# Reshaping a nanobody against an EfeO-type cupredoxin-like domain

Our starting design was a 126-residue nanobody, modelled against the side of an EfeO-type cupredoxin-like domain-containing protein from unclassified Elusimicrobiota.

Target sequence: MNKLWVFFAVLLTVNLANAADMEFTVVAIESEGAKFWIPGSLIVKKGSKVKINRVNAIKSEPNTHGYAIDEFGIKQVIARGEPKAVTFTADKTGLFAIYCHQHPKHIGGQLLVIDK

Starting nanobody: QVQLQESGGGLVMTGGSLRLSCAVSGRTLSNIIFAWFRQAPGKEREFVSGMRWESGTTYSADSVKDRFTISRDKTKNTVYLQMNSLKPEDTAVYYCAAGVSDSGDDFRSPDVYVYWGQGTQVTVSS

A model of the two together, with the target as the first chain:
């Protein structure tokens, strides 16, 4: 009786997702009654694919904090314990406000896009 | 900046059809999403249908998903809303909106859209 040898080829499928060129994590915190994102300011190269992970760690109410960069169409509300990512291409040089669109009195930050 | 201009609104009879257009101009943003919202007199603005520009993935409110279809034509830089089997309850100002998002959960919230058109009136008569 002839035995057939079965070769199992293990195919390692590597899903090369579109990786960001630059990835940041920013955390919303509260100190002395002020609410803000840390790091508050980001520096990227023009043309970079940028991913920003937002984590809201504010313990007081309300349980949400806004994250907006108007020039890049970014405007999101981030709930405590519900982190959200956003991915964009930094295709315009300049200095752009990062702010909480829910509360204009919160301390804001900046996105700086530099030429290489 | 992204600029949005709606057109194609008007008066239509119950059971009729209408196609809205949203002309997109200005800077092209990566990872951009589009949505149609509507606002009837005395009511809050509500989500109708949305799509991811690049992939064409769509999402619609349950109340319209069998009757309304969002689409786009990349060559014309235009987003459409095809509205069929129109009812008087569909009477509203319809707005086109745009923003950048990774998540499909954001399509429903007007708060995630940075750019808005001026709106086009749709009136459905009996």
């Amino acid at each position: 009786m002839n035995k057939l040898w079965v070769f199992f080829a293990v195919l390692l499928t590597v899903n090369l997702a579109n990786a960001a060129d630059m990835e940041f994590t920013v955390v919303a915190i509260e100190s002395e009654g002020a609410k803000f994102w840390i790091p508050g300011s980001l520096i990227v190269k023009k043309g970079s694919k940028v991913k920003i992970n937002r984590v809201n760690a504010i313990k007081s109410e309300p349980n949400t904090h806004g994250y907006a960069i108007d020039e890049f169409g970014i405007k999101q509300v981030i709930a405590r314990g519900e982190p959200k990512a956003v991915t964009f291409t930094a295709d315009k040089t300049g200095l752009f406000a990062i702010y909480c669109h829910q509360h204009p009195k919160h301390i804001g930050g900046q996105l700086l896009v530099i030429d290489k | 900046q992204v600029q949005l201009q709606e057109s194609g609104g008007g008066l239509v009879m119950t059971g009729g059809s209408l196609r809205l257009s949203c002309a997109v101009s200005g800077r092209t943003l990566s990872n951009i999403i589009f949505a149609w919202f509507r606002q009837a007199p005395g009511k809050e603005r509500e989500f109708v249908s949305g799509m991811r520009w690049e992939s064409g993935t769509t999402y619609s409110a349950d109340s319209v998903k069998d009757r309304f279809t969002i689409s786009r034509d990349k060559t014309k830089n235009t987003v459409y809303l095809q509205m069929n089997s129109l009812k008087p309850e569909d009477t509203a100002v319809y707005y086109c909106a745009a923003g950048v998002s990774d998540s499909g959960d954001d399509f429903r919230s007007p708060d995630v859209y940075v750019y808005w058109g001026q709106g086009t009136q749709v009136t459905v008569s009996s």

Numbering runs sequentially along each chain, without an antibody scheme. The binder lay across the target's strands at G73–Q76 and K84–T89 and their neighbouring loops. From CDR1, R27 reached target E71, D91 and K92, while S30 and N31 hydrogen-bonded to T89 and T87. From CDR3, V100, V114 and Y115 gathered around target G73, and D102 and D106 met the second strand.

Every structure and binding effect here was computed, and only experiments could confirm them. At each step, a script mutated the best design so far, which I'll call the template.

## Step 1: D106S

We began with binder D106, which hydrogen-bonded to target Q76 and formed a salt bridge with K84. With D106S, predicted binding weakened relative to the template. Serine only grazed K84. Binder D102 took over the salt bridge and S103 bonded to A85, but D102 lost its hold on A85, V86 and the T87 backbone. Apparently one aspartate could not do both jobs.

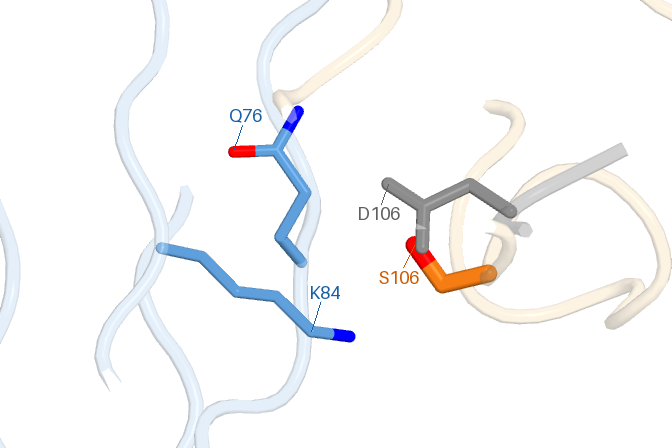
D106S beside target Q76 and K84, with the old side chain gray, the new one orange and target residues blue. Dashes in these pictures mark polar contacts in a single prediction; a bond that most other predictions lack is treated as absent in the text.

## Step 2: R52N and G56D

Neither R52 nor G56, in the binder's CDR2, had a lasting contact with the target. Against the template, this variant lost heavily on predicted affinity, and it could not be placed reliably. Contacts don't explain that, though either mutation might have disturbed the nanobody's own shape.

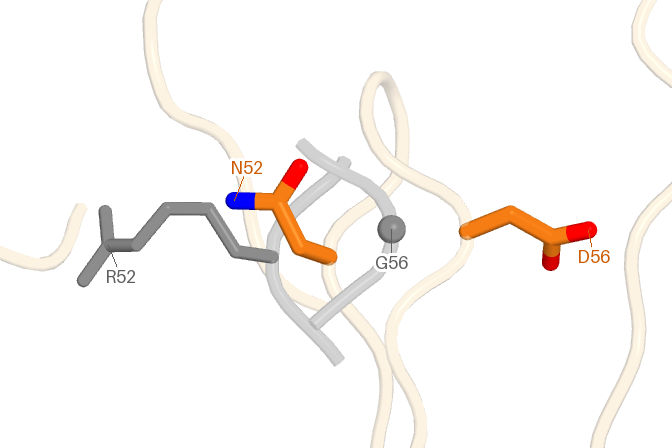
R52N and G56D, with no target residue close enough to draw.

## Step 3: Y115F

Binder Y115 rested against target G73 and hydrogen-bonded to the D70 backbone. Y115F was expected to raise affinity, and it became the template. Phenylalanine kept the G73 contact without the bond. Perhaps the ring was the useful part, and the hydroxyl never repaid the cost of shedding water.

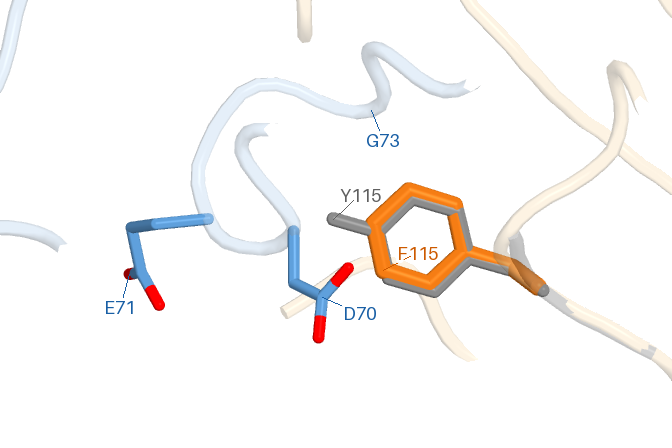
Y115F with target D70, E71 and G73.

## Step 4: S30D and V100A

Binder S30 hydrogen-bonded to target T89. V100 nestled against G73 and I74, with backbone bonds to G73 and Q76. After both mutations, predicted binding weakened sharply, and no dependable pose emerged. A charge replacing the hydroxyl, reduced nonpolar contact, or both could have been responsible.

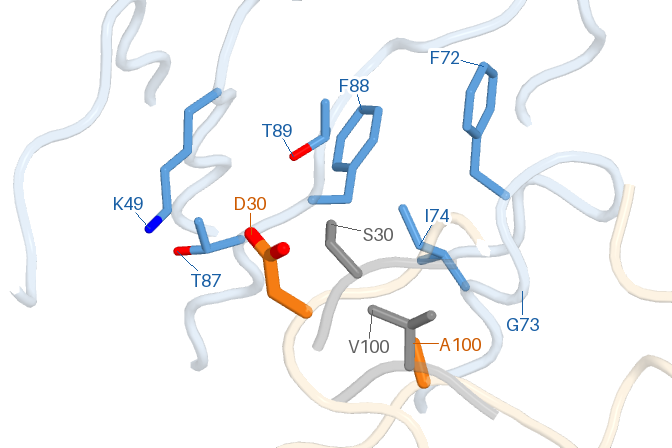
S30D and V100A with target G73, I74, T89 and their neighbours.

## Step 5: D102G and F115M

Binder D102 lay along target A85, V86 and T87, hydrogen-bonding to the last, while F115 covered G73. Against the template, this pair lost badly on modelled affinity, leaving the pose uncertain. Glycine removed a bonding side chain and methionine replaced a rigid ring, so we could not apportion the damage.

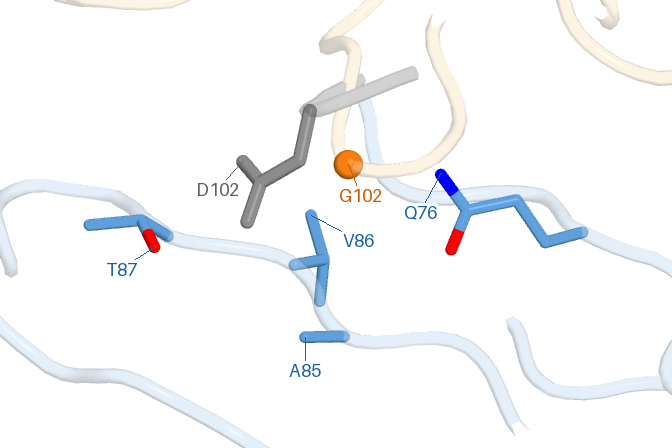
D102G, with the variant laid onto the earlier design's pose, near target Q76, A85, V86 and T87.

## Step 6: R27A

In this template, binder R27 formed salt bridges with target E71 and D91, bonded to the E71 backbone and leaned against F72 and K92. R27A was expected to lower affinity. Alanine held none of those contacts. Farther off, binder D106 lost its K84 salt bridge, while D105 gained a bond to Q76. Arginine's reach and positive charge probably suited these acidic loops.

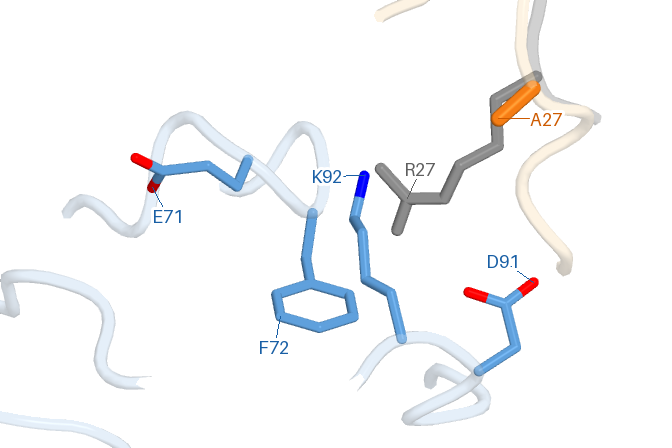
R27A with target E71, F72, D91 and K92.

## Step 7: S101A and D111N

Binder S101 brushed target Q76 and V86, and D111 brushed K75, V77 and H101. With these mutations, predicted binding weakened relative to the template. Both replacements remained marginal contacts, but the salt bridge from binder D106 to K84 disappeared. Either mutation may have shifted CDR3.

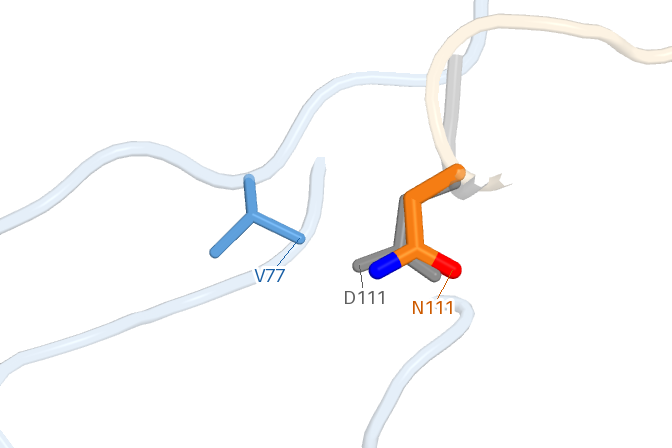
D111N beside target V77.

## Step 8: S30Q and V100P

Here we returned to binder S30, bonded to target T89, and V100, fastened along G73, I74 and Q76. Against the template, the variant lost heavily on predicted affinity and had no trustworthy pose. Proline cannot donate a backbone hydrogen bond, and glutamine may have been too long for serine's place. Neither was tested alone.

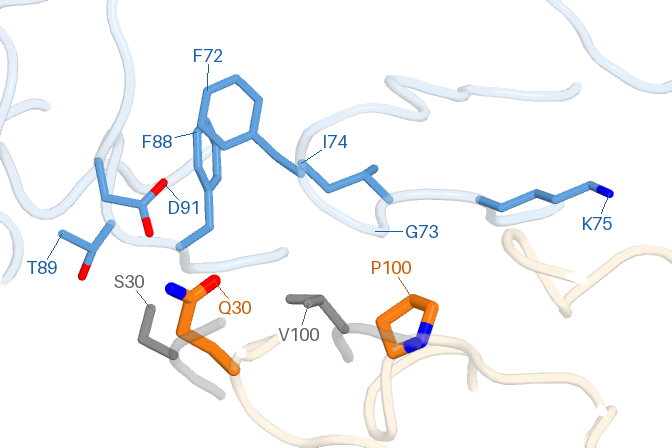
S30Q and V100P with target G73, I74, T89 and surrounding residues.

## Step 9: S55D

Binder S55, in CDR2, made no consistent target contact. S55D was expected to leave affinity about where it was, so the template stayed. Aspartate also stayed clear of the target, presumably leaving its charge in water.

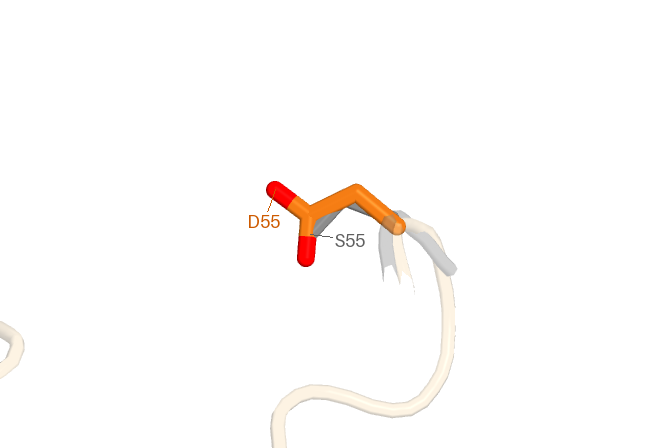
S55D, with no target residue near enough to show.

## Step 10: F107A and V112N

Binder F107 had no regular target partner, and V112 only skimmed G73, K75 and Q76. Predicted binding improved relative to the template, and both mutations were carried forward. A107 remained out of contact, while N112 skimmed K75, Q76 and V77. These contacts don't explain the gain, which may have come from how CDR3 arranged itself.

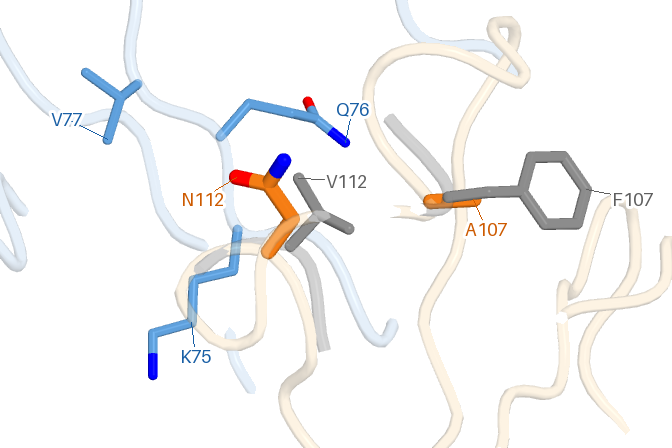
F107A and V112N with target K75, Q76 and V77.

## Step 11: S30D and N31Y

Binder S30 bonded to target T89, and N31 to the T87 backbone. Against the template, this variant lost by a wide margin on predicted affinity. D30 scarcely reached T89, and Y31 lay against T87 and F88 without the old bond. Binder V100 and D102 lost their bonds to Q76 and the T87 backbone, and R27 lost contact with K92. This strand seemed to prefer small hydrogen-bonding partners, though the mutations' effects were inseparable.

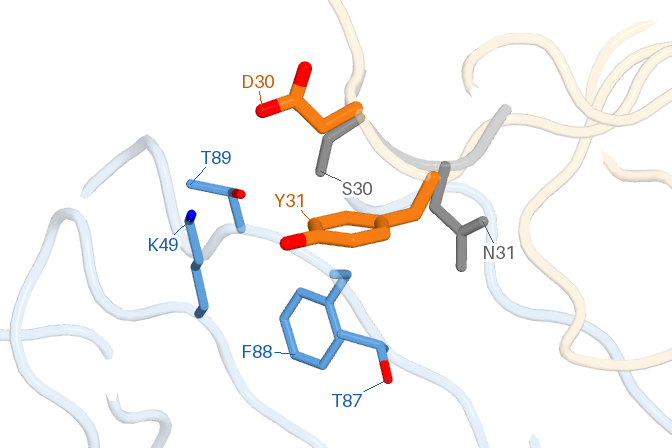
S30D and N31Y with target K49, T87, F88 and T89.

## Step 12: D111W

Binder D111 made only glancing contact with target K75 and H101. D111W was expected to lower affinity greatly. Tryptophan settled against target H101 and Q102 and made a backbone bond to H101, while binder R27 lost contact with F72. The bulky ring may have tilted the binder, and losing the negative charge near K75 may also have mattered.

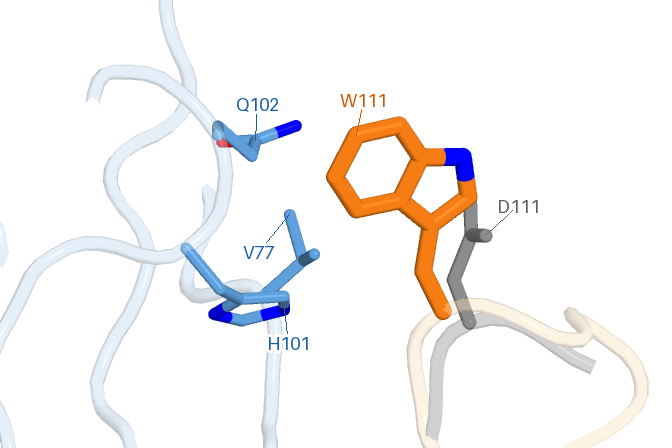
D111W with target V77, H101 and Q102.

## Step 13: I32A and G99Q

Binder I32 had no persistent target contact, and G99 just grazed G73. Predicted binding improved relative to the template, so this pair was kept. A32 stayed out of contact, and Q99 grazed G73 and Q76. Binder R27 gained close contact with D91, while S30 lost its bond to the T89 side chain. Those small changes offered no clear explanation, although the loops may have settled differently.

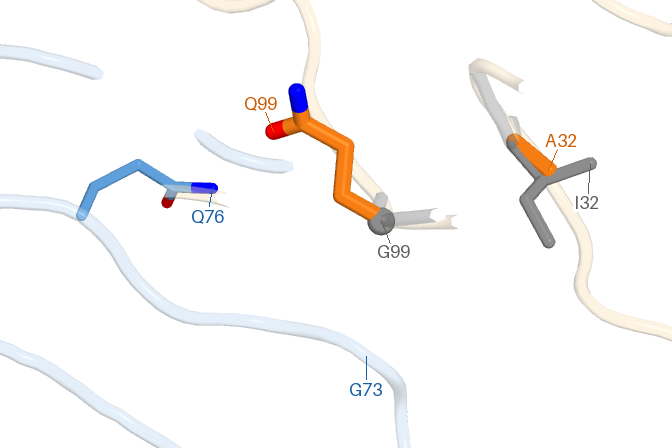
I32A and G99Q with target G73 and Q76.

## Step 14: S101G

Binder S101 still lightly touched target Q76 and V86. Against the template, S101G lost on predicted affinity. Glycine kept those light contacts and binder D106 gained a bond to Q76, but V100 lost its backbone bond to that residue. Since the earlier variant containing S101A also fell behind, serine's hydroxyl may have helped organize the loop.

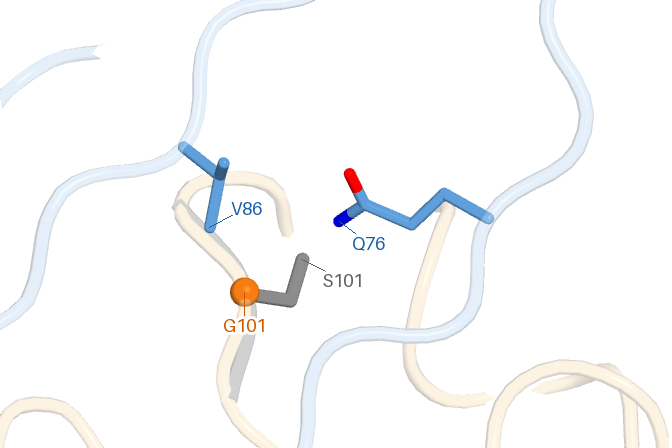
S101G with target Q76 and V86.

## Step 15: V114L

Binder V114 sat against target D70, G73 and K75. V114L was expected to lower affinity. Leucine kept those partners and added I74, and binder D111 gained a backbone bond to K75. The contacts don't account for the loss, though the longer side chain may have fitted less comfortably.

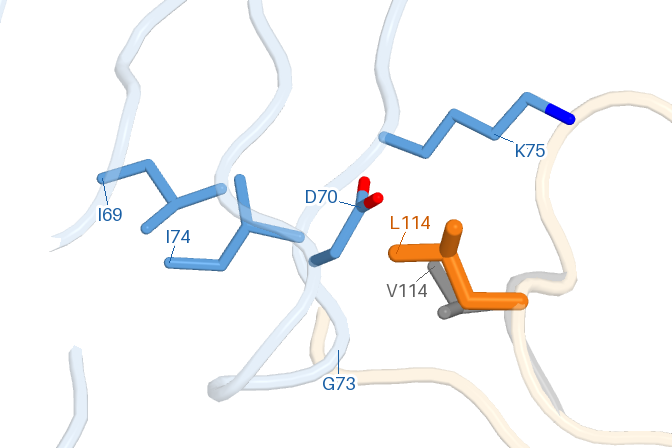
V114L with target I69, D70, G73, I74 and K75.

## The resulting design

The best design came from step 13 and carried I32A, G99Q, F107A, V112N and Y115F. Its predicted binding was far better than the start's, and its interface was modelled with confidence.

Final nanobody: QVQLQESGGGLVMTGGSLRLSCAVSGRTLSNAIFAWFRQAPGKEREFVSGMRWESGTTYSADSVKDRFTISRDKTKNTVYLQMNSLKPEDTAVYYCAAQVSDSGDDARSPDNYVFWGQGTQVTVSS

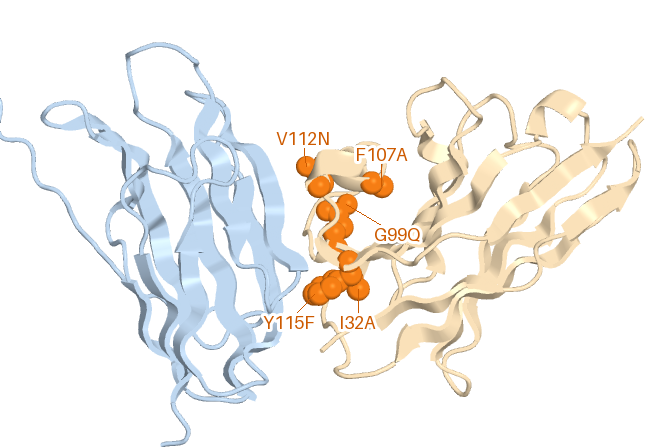
The final complex, with the target pale blue, the binder pale orange and side chains differing from the start as orange spheres.

## What this target wants

The predictions favored charged partners at the edges of the site: a long, positive side chain at binder 27 for target E71 and D91, and an aspartate at 106 for K84. Along target A85–T89, they favored compact hydrogen-bonding residues, namely binder S30, N31 and D102, although these were only changed in pairs.

Around target G73, they favored nonpolar side chains: valine at binder 100 with its backbone free to bond, valine over leucine at 114, and phenylalanine over tyrosine at 115. Serine at 101 also looked worth keeping.

The predictions argued against tryptophan at binder 111, against changing R52 and G56 together to asparagine and aspartate, and against trading the strand hydrogen bonds for bulk. Extra contacts did not guarantee better predicted binding, and two of the three gains came from paired mutations at positions that hardly met the target.